# Antibody Fv variants against Bacillaceae acylphosphatase

Target acylphosphatase: MKCVQMVVGGKVQGVGFRLSAAEIARNLELVGFVRNEADGTVRVDAEGDPDRVEQFIQQIRKGPNSFVKVKQVDLKYLEKQQGFKRFEVR

Starting Fv, numbered sequentially along each chain: VH: EVQLVESGGGLVQPGGSLRLSCAASGYTFTSYAIHWVRQAPGKGLEWVARVLPNNGSPSYNQKFKGRFTLSVDNSKNTAYLQMNSLRAEDTAVYYCAREDLEWWGQGTLVTVSS VL: DIQMTQSPSSLSASVGDRVTITCRSSQSITFDNGVTLLHWYQQKPGKAPKLLIYTVKYLQSGVPSRFSGSGSGTDFTLTISSLQPEDFATYFCSQQWSPPFTFGQGTKVEIK

Predicted starting complex, target first:
């Protein structure tokens, strides 16, 4: 089990980021959530299989779709899971 | 709960202008795009435009570019659609919708008729 | 512009029936990583559209499990496994892959 919190900056709001990230996370069988933030960033929390979490992180860094322009990812690994039951779009 | 409430529709003559409002509540307004989508009576849905409230950046369906202008007032959590040079074919219910078109208002009717 | 073509344009069905609606895009709406921005909406008379399914197959929160979506490439399907009285409505597919975002012409599901 690996747990990550990401704050993603760039051209990330209004470009289908949340639904794209949710599809990727669910295809990787990850749980967590994605949410837009007031400062123009997107928050993404994910937990699941360590290899799949790392794949998810790499897809987020590249941009979950071609209209997204990711310029910064502030990433924090957590020591214990938050207990999500599904991947939510907030 | 997320709510979007459109207002400002009504009857207008061809060539006239109208400003529609989309008042948002129940979420952080600046975090999510606002779209306008219209539906002529008995017809399908047509995407008009979107605006990003945090920087005011608009994107238009090219069909409406030059006639319609989006803006926001973040102090009022409100997006606006300014419609100029209106034509009969602009008659429709106009909806605002949030970022991925996942939340919609109830719409406001615009009728363009002599 | 990407055209979305639905079939059928209308259908009549009874409560309990299985209903299938198809949607075809004029070109691929899938990004290189497999993400497909194809969504399904329900609209009742006098009401705004309501999101049912996003990205082909994922149900929006609060949508009953009798709704399901499938498809790949340019061909997509919405299925209602056992039609209920509240499901009589018009259904639209939508692509949000490339602006302008576009919708199918709709499929009206009526009581037989």

All effects on binding are estimated from computed structures, and none has been tested by experiment.

Mutant 1. H:S31I + L:L37T leaves predicted binding about the same as that of the starting Fv, which remains the template (H: and L: mark the heavy and light chains; unprefixed residues are the target's). In CDR-H1, isoleucine gives up the serine's hydrogen bonds to the backbone of Glu37 and Ala38 but adds packing on Gln13 and Ala38, possibly an even trade. In CDR-L1, L:Thr37 only grazes the target, as the leucine does.

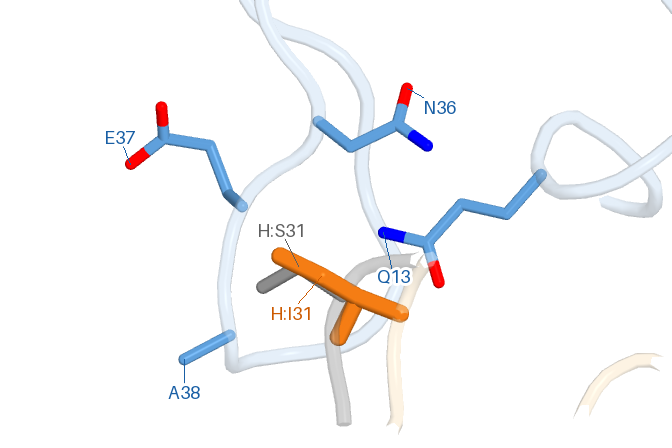
H:S31I beside Gln13, Asn36, Glu37 and Ala38, with the old side chain gray, the new one orange and target residues blue. Dashes in these pictures mark polar contacts in a single prediction; the text goes by what most predictions agree on, which may be fewer bonds.

Mutant 2. H:Y32E + H:L52N is predicted to impair binding. H:Tyr32 in CDR-H1 lies against Arg18 and Asn36 and hydrogen-bonds to the Arg90 backbone. Glutamate replaces all this with a salt bridge to Arg18, while H:Glu102 loses its own, so the added charge may simply compete for the arginine. Either residue at H:52, in CDR-H2, makes only marginal contact.

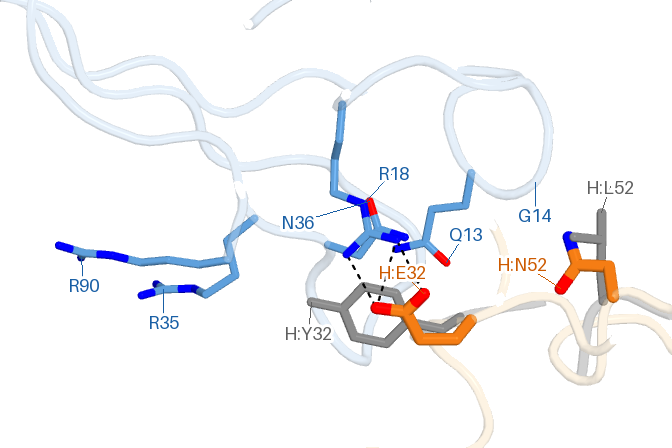
H:Y32E + H:L52N with Gln13, Gly14, Arg18, Asn36 and Arg90.

Mutant 3. With H:S31A + L:P99E, predicted binding is stronger, and this becomes the template. H:Ala31 keeps the main-chain hydrogen bond to Asn36 and the packing on Asn36 and Glu37, but lacks the serine's hydroxyl bonds. In CDR-L3, glutamate gives up the proline's contact with Phe67 and finds no steady partner. H:Leu52 now rests against Gln13, but the contacts do not clearly explain the gain.

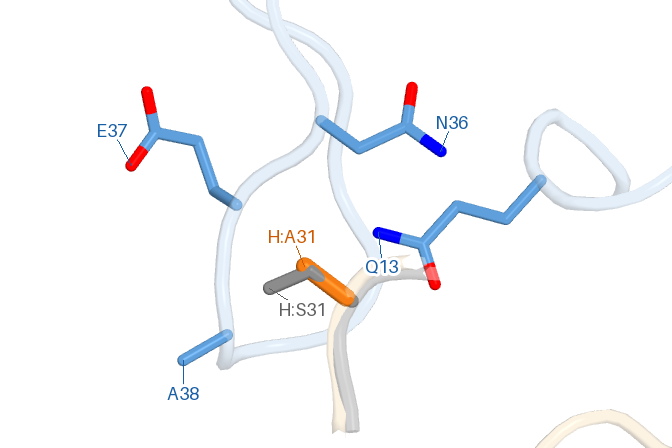
H:S31A next to Gln13, Asn36, Glu37 and Ala38.

Mutant 4. L:F31H + L:K57R makes little difference to predicted binding and is not kept. In CDR-L1, histidine still packs against Asn65 and Ser66 but loses Phe67. In CDR-L2, arginine forms a hydrogen bond to Asn27, which the lysine only brushes. H:Leu52 also loses its packing on Gln13, and the gain and losses may cancel.

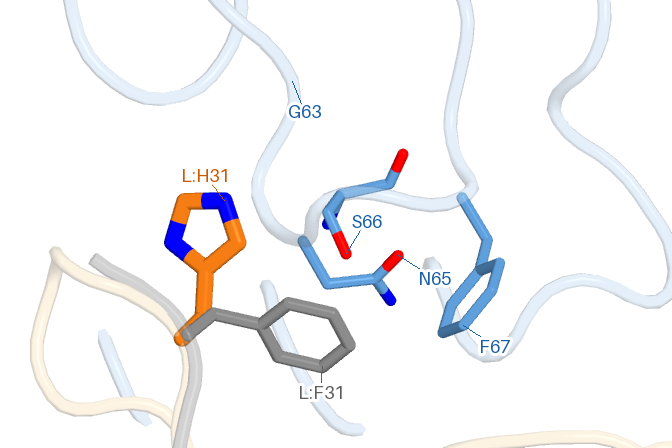
L:F31H with Gly63, Asn65, Ser66 and Phe67.

Mutant 5. Predicted binding is weaker with H:A31N + L:W97A. The asparagine adds hydrogen bonds to the backbone of Asn36 and Ala38, but H:Tyr32 and H:Asn54 lose theirs to those same residues, and H:Thr28 comes off Ala38. The new amide thus seems to displace its neighbors' interactions. In CDR-L3, position L:97 only skims Phe67 with either side chain.

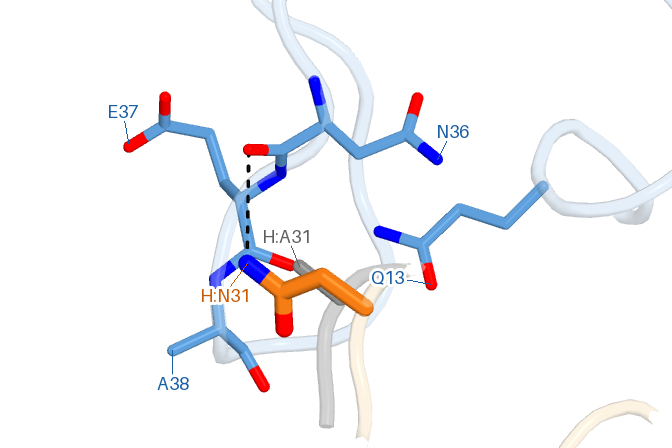
H:A31N alongside Gln13, Asn36, Glu37 and Ala38.

Mutant 6. H:E99S + H:E102S is predicted to impair binding severely. In CDR-H3, H:Glu99 hydrogen-bonds to the Gly14 backbone and to Asn36, while H:Glu102 forms a salt bridge with Arg18. The short, neutral serines lose these contacts and offer only a hydrogen bond from H:Ser99 to Arg18. Lost reach and lost negative charge are the likely causes, though the two changes cannot be separated.

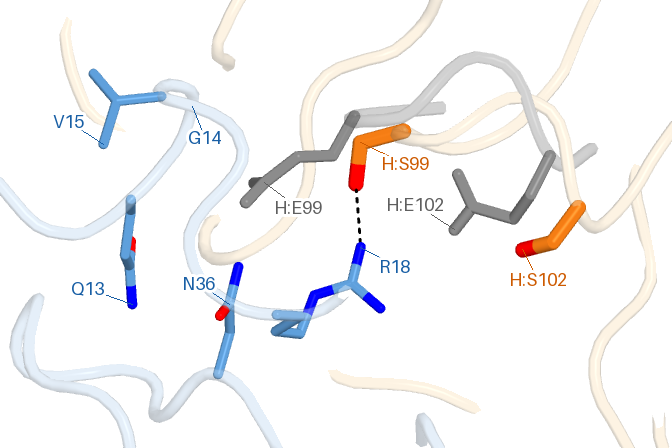
H:E99S + H:E102S with Gly14, Arg18 and Asn36.

Mutant 7. H:N54Q + L:N33M gives weaker predicted binding. Both asparagines hydrogen-bond to the target's backbone, H:Asn54 (CDR-H2) at Ala38 and L:Asn33 (CDR-L1) at Pro64. Their longer replacements make packing contacts instead, glutamine with Gly40 and methionine with Gln59 and Lys62. H:Tyr32 also loses its bond to the Asn36 backbone. The new packing apparently does not repay the polar losses.

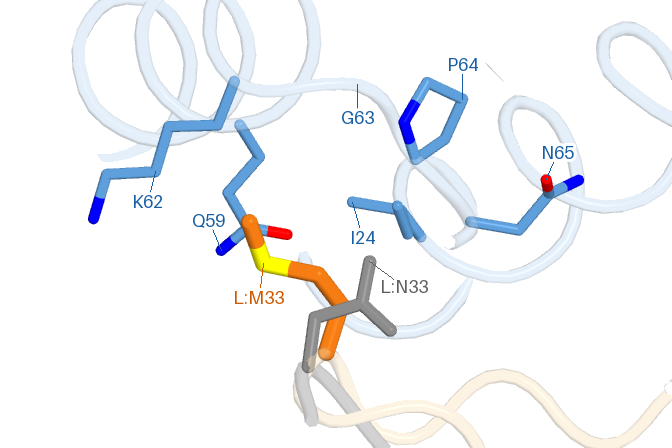
L:N33M near Gln59, Lys62, Pro64 and Asn65.

Mutant 8. For H:Y32F + L:T36G, predicted binding is weaker. Phenylalanine preserves the ring's contact with Arg18 and Asn36 but has no hydroxyl to bond to the backbone of Asn36 and Arg90. In CDR-L1, L:Gly36 retains the main-chain hydrogen bond to Glu23. The missing hydroxyl is a plausible cause, although glycine could also loosen its loop.

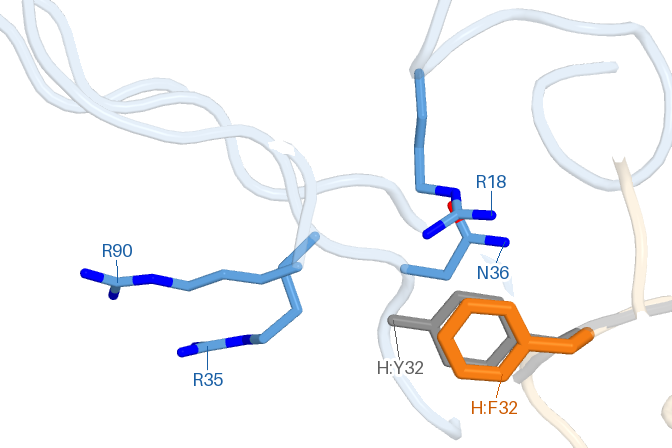
H:Y32F among Arg18, Arg35, Asn36 and Arg90.

Mutant 9. H:D100L + L:F31Q is predicted to impair binding. In CDR-H3, leucine sits against Arg18 and Leu19 but cannot form the aspartate's salt bridge. H:Glu99 pairs with Arg18 instead and loses its bond to Gly14. L:Gln31 exchanges the aromatic packing along Asn65, Ser66 and Phe67 for a hydrogen bond to Ser20. Either the lost charge or the lost ring could be responsible.

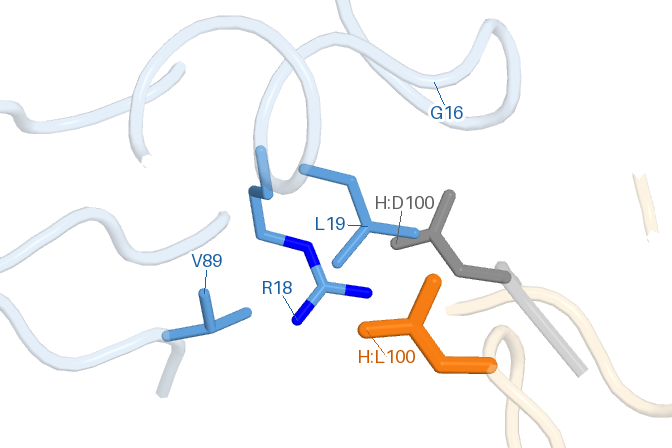
H:D100L with Gly16, Arg18, Leu19 and Val89.

Mutant 10. Predicted binding is weaker for H:Y32N + L:L59Y. H:Asn32 hydrogen-bonds to Asn36, but it neither packs against Arg18 nor reaches the Arg90 backbone. Position L:59 in CDR-L2 stays at the fringe of Arg26. Together with the glutamate and phenylalanine variants, this suggests that H:32 needs both ring and hydroxyl.

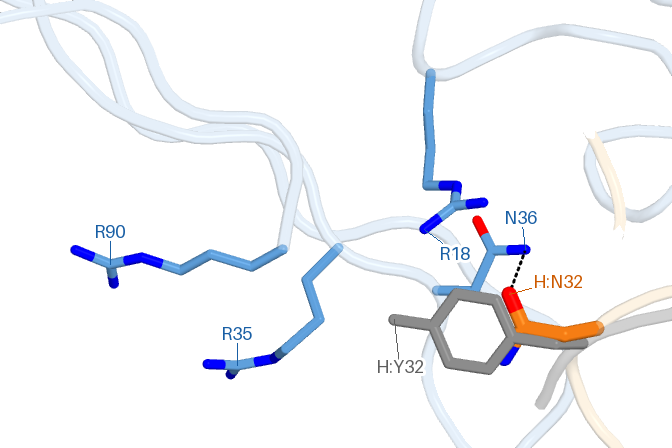
H:Y32N beside Arg18, Arg35, Asn36 and Arg90.

Mutant 11. With H:A31H + L:F31L, predicted binding is much weaker. The Fv cannot be placed reliably on the target, so its new contacts are unknown. In the template, H:Ala31 lies close against Asn36 and Glu37, and L:Phe31 covers the Asn65–Phe67 loop. Histidine may fit poorly, or leucine may be a poor substitute for a flat ring. Bulk alone at H:31 is a doubtful explanation, since isoleucine is tolerated in mutant 1.

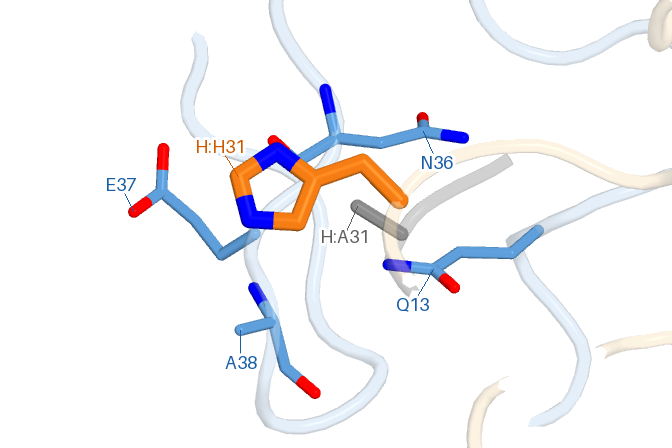
H:A31H with Gln13, Asn36, Glu37 and Ala38.

Mutant 12. H:D100M + L:Y58L is predicted to impair binding greatly. Methionine contacts Gly16 and Leu19 but forfeits the salt bridge to Arg18, which H:Glu99 again takes up. In CDR-L2, leucine keeps the tyrosine's packing on Glu23 and Arg26 but drops its hydrogen bond to Asn27. Nonpolar contact seems a poor replacement for polar pairing on this surface.

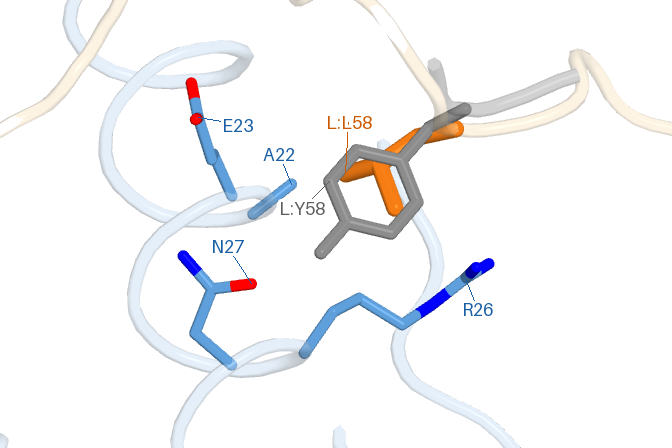
L:Y58L facing Ala22, Glu23, Arg26 and Asn27.

Mutant 13. H:N54V + L:L59I leaves predicted binding essentially unchanged, and the template stays. Valine loses the hydrogen bond to the Ala38 backbone, but H:Thr30 forms one there, and the H:Ala31 main chain bonds to Gln13, which may compensate. L:Ile59 loses only a glancing contact with Arg26. H:Asn54 therefore appears replaceable.

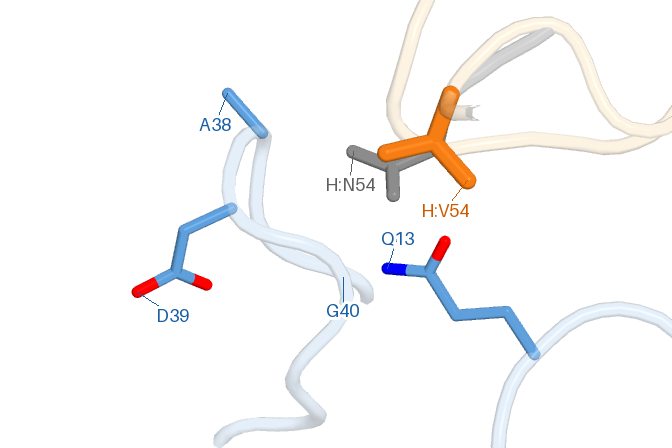
H:N54V near Gln13, Ala38, Asp39 and Gly40.

Mutant 14. H:T30D + L:F31Y has no clear effect on predicted binding and is not carried forward. Position H:30 in CDR-H1 remains at the edge of Gln13 and Ala38. L:Tyr31, like histidine earlier, holds Asn65 and Ser66 but not Phe67, suggesting that packing on Phe67 is dispensable.

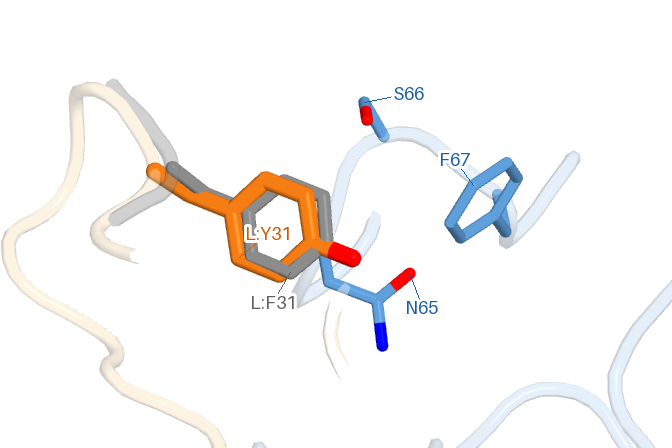
L:F31Y beside Asn65, Ser66 and Phe67.

Mutant 15. L:F31Y + L:W97A is predicted to improve binding and becomes the template. L:Tyr31 again lies against Asn65 and Ser66, and L:Ala97 grazes Phe67 as the tryptophan does. The H:Ala31 main chain gains a hydrogen bond to Gln13, while H:Glu99 loses packing on Gly14. With other partners, in mutants 5 and 14, neither change yields a net gain. Removing the bulky tryptophan might help the tyrosine settle, but the contacts do not establish this.

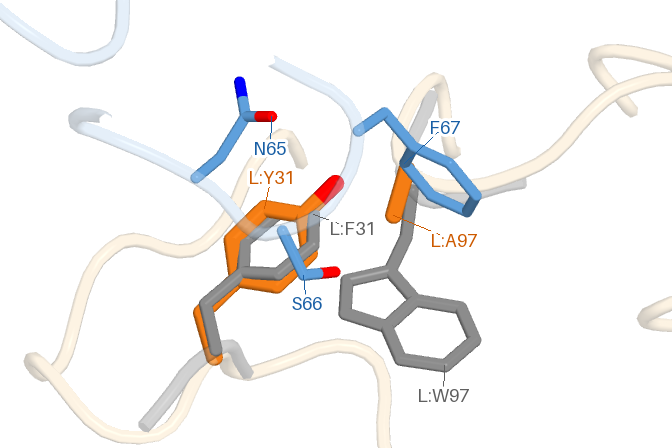
L:F31Y + L:W97A with Asn65, Ser66 and Phe67.

Mutant 16. Predicted binding is about the same with H:S57E + H:P58T, so neither change is kept. The original CDR-H2 residues make no lasting contact with the target. H:Glu57 only approaches Lys11, without a salt bridge, and H:Thr58 stays out of contact. These positions are probably too peripheral to matter much.

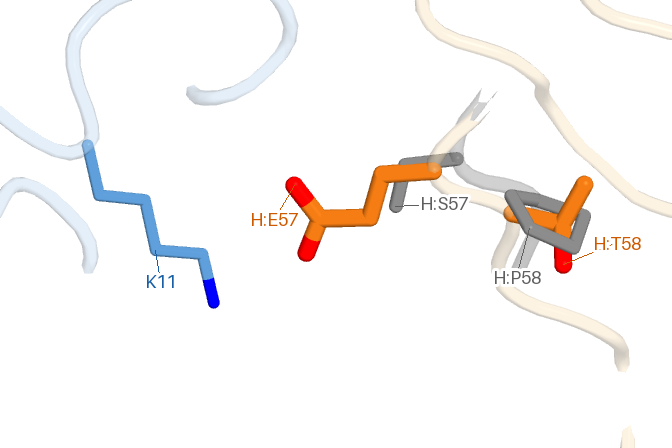
H:S57E + H:P58T shown with Lys11.

Mutant 17. H:R98D + L:L37F makes predicted binding much weaker. H:Arg98 in CDR-H3 sits near the like-charged Arg18, yet aspartate there finds no target partner. H:Glu102 loses its salt bridge to Arg18 as H:Glu99 gains one, and H:Ala31 loses its bond to Gln13. The binder's arginine may help organize this acidic loop. L:Phe37 hardly engages the target, though its bulk could disturb neighboring residues.

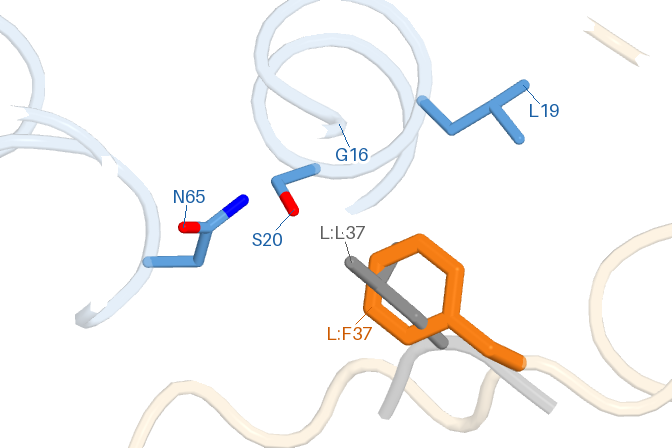
L:L37F near Gly16, Leu19, Ser20 and Asn65.

The best design overall is mutant 15, which carries H:S31A + L:F31Y + L:W97A + L:P99E. Its predicted binding is stronger than that of the starting Fv, and its interface is modeled with confidence.

Final sequences: VH: EVQLVESGGGLVQPGGSLRLSCAASGYTFTAYAIHWVRQAPGKGLEWVARVLPNNGSPSYNQKFKGRFTLSVDNSKNTAYLQMNSLRAEDTAVYYCAREDLEWWGQGTLVTVSS VL: DIQMTQSPSSLSASVGDRVTITCRSSQSITYDNGVTLLHWYQQKPGKAPKLLIYTVKYLQSGVPSRFSGSGSGTDFTLTISSLQPEDFATYFCSQQASEPFTFGQGTKVEIK

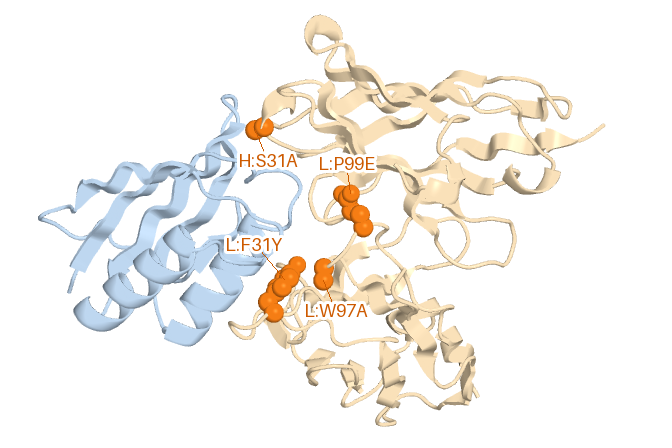
The whole final complex, with the target pale blue, the binder pale orange and side chains that differ from the start as orange spheres.

The predictions favor an acidic CDR-H3 around Arg18, with H:Asp100 and H:Glu102 forming salt bridges and H:Glu99 reaching Gly14 and Asn36. They also favor tyrosine at H:32, its ring against Arg18 and Asn36 and its hydroxyl at the Arg90 backbone. Alanine at H:31 is enough to pack on Asn36 and Glu37 while its main chain supplies the hydrogen bonding. Because all changes come in pairs, these preferences for single positions are inferences.

On the light chain, the favored designs put an aromatic ring at L:31 against Asn65 and Ser66, with tyrosine doing best alongside alanine at L:97. They keep L:Asn33 bonded to the Pro64 backbone and L:Tyr58 to Asn27. L:Val35, L:Thr36, L:Tyr54 and L:Thr55 also line the target helix from Leu19 to Arg26, though of these only L:Thr36 is varied.

The predictions argue against neutralizing the CDR-H3 acids, replacing H:Tyr32, removing the ring at L:31, or exchanging the polar groups at L:33 and L:58 for nonpolar packing. They give no support to reversing the charge of H:Arg98, despite its closeness to Arg18. Edge positions such as H:30, H:57 and H:58 appear to tolerate the changes tried, with no evident gain.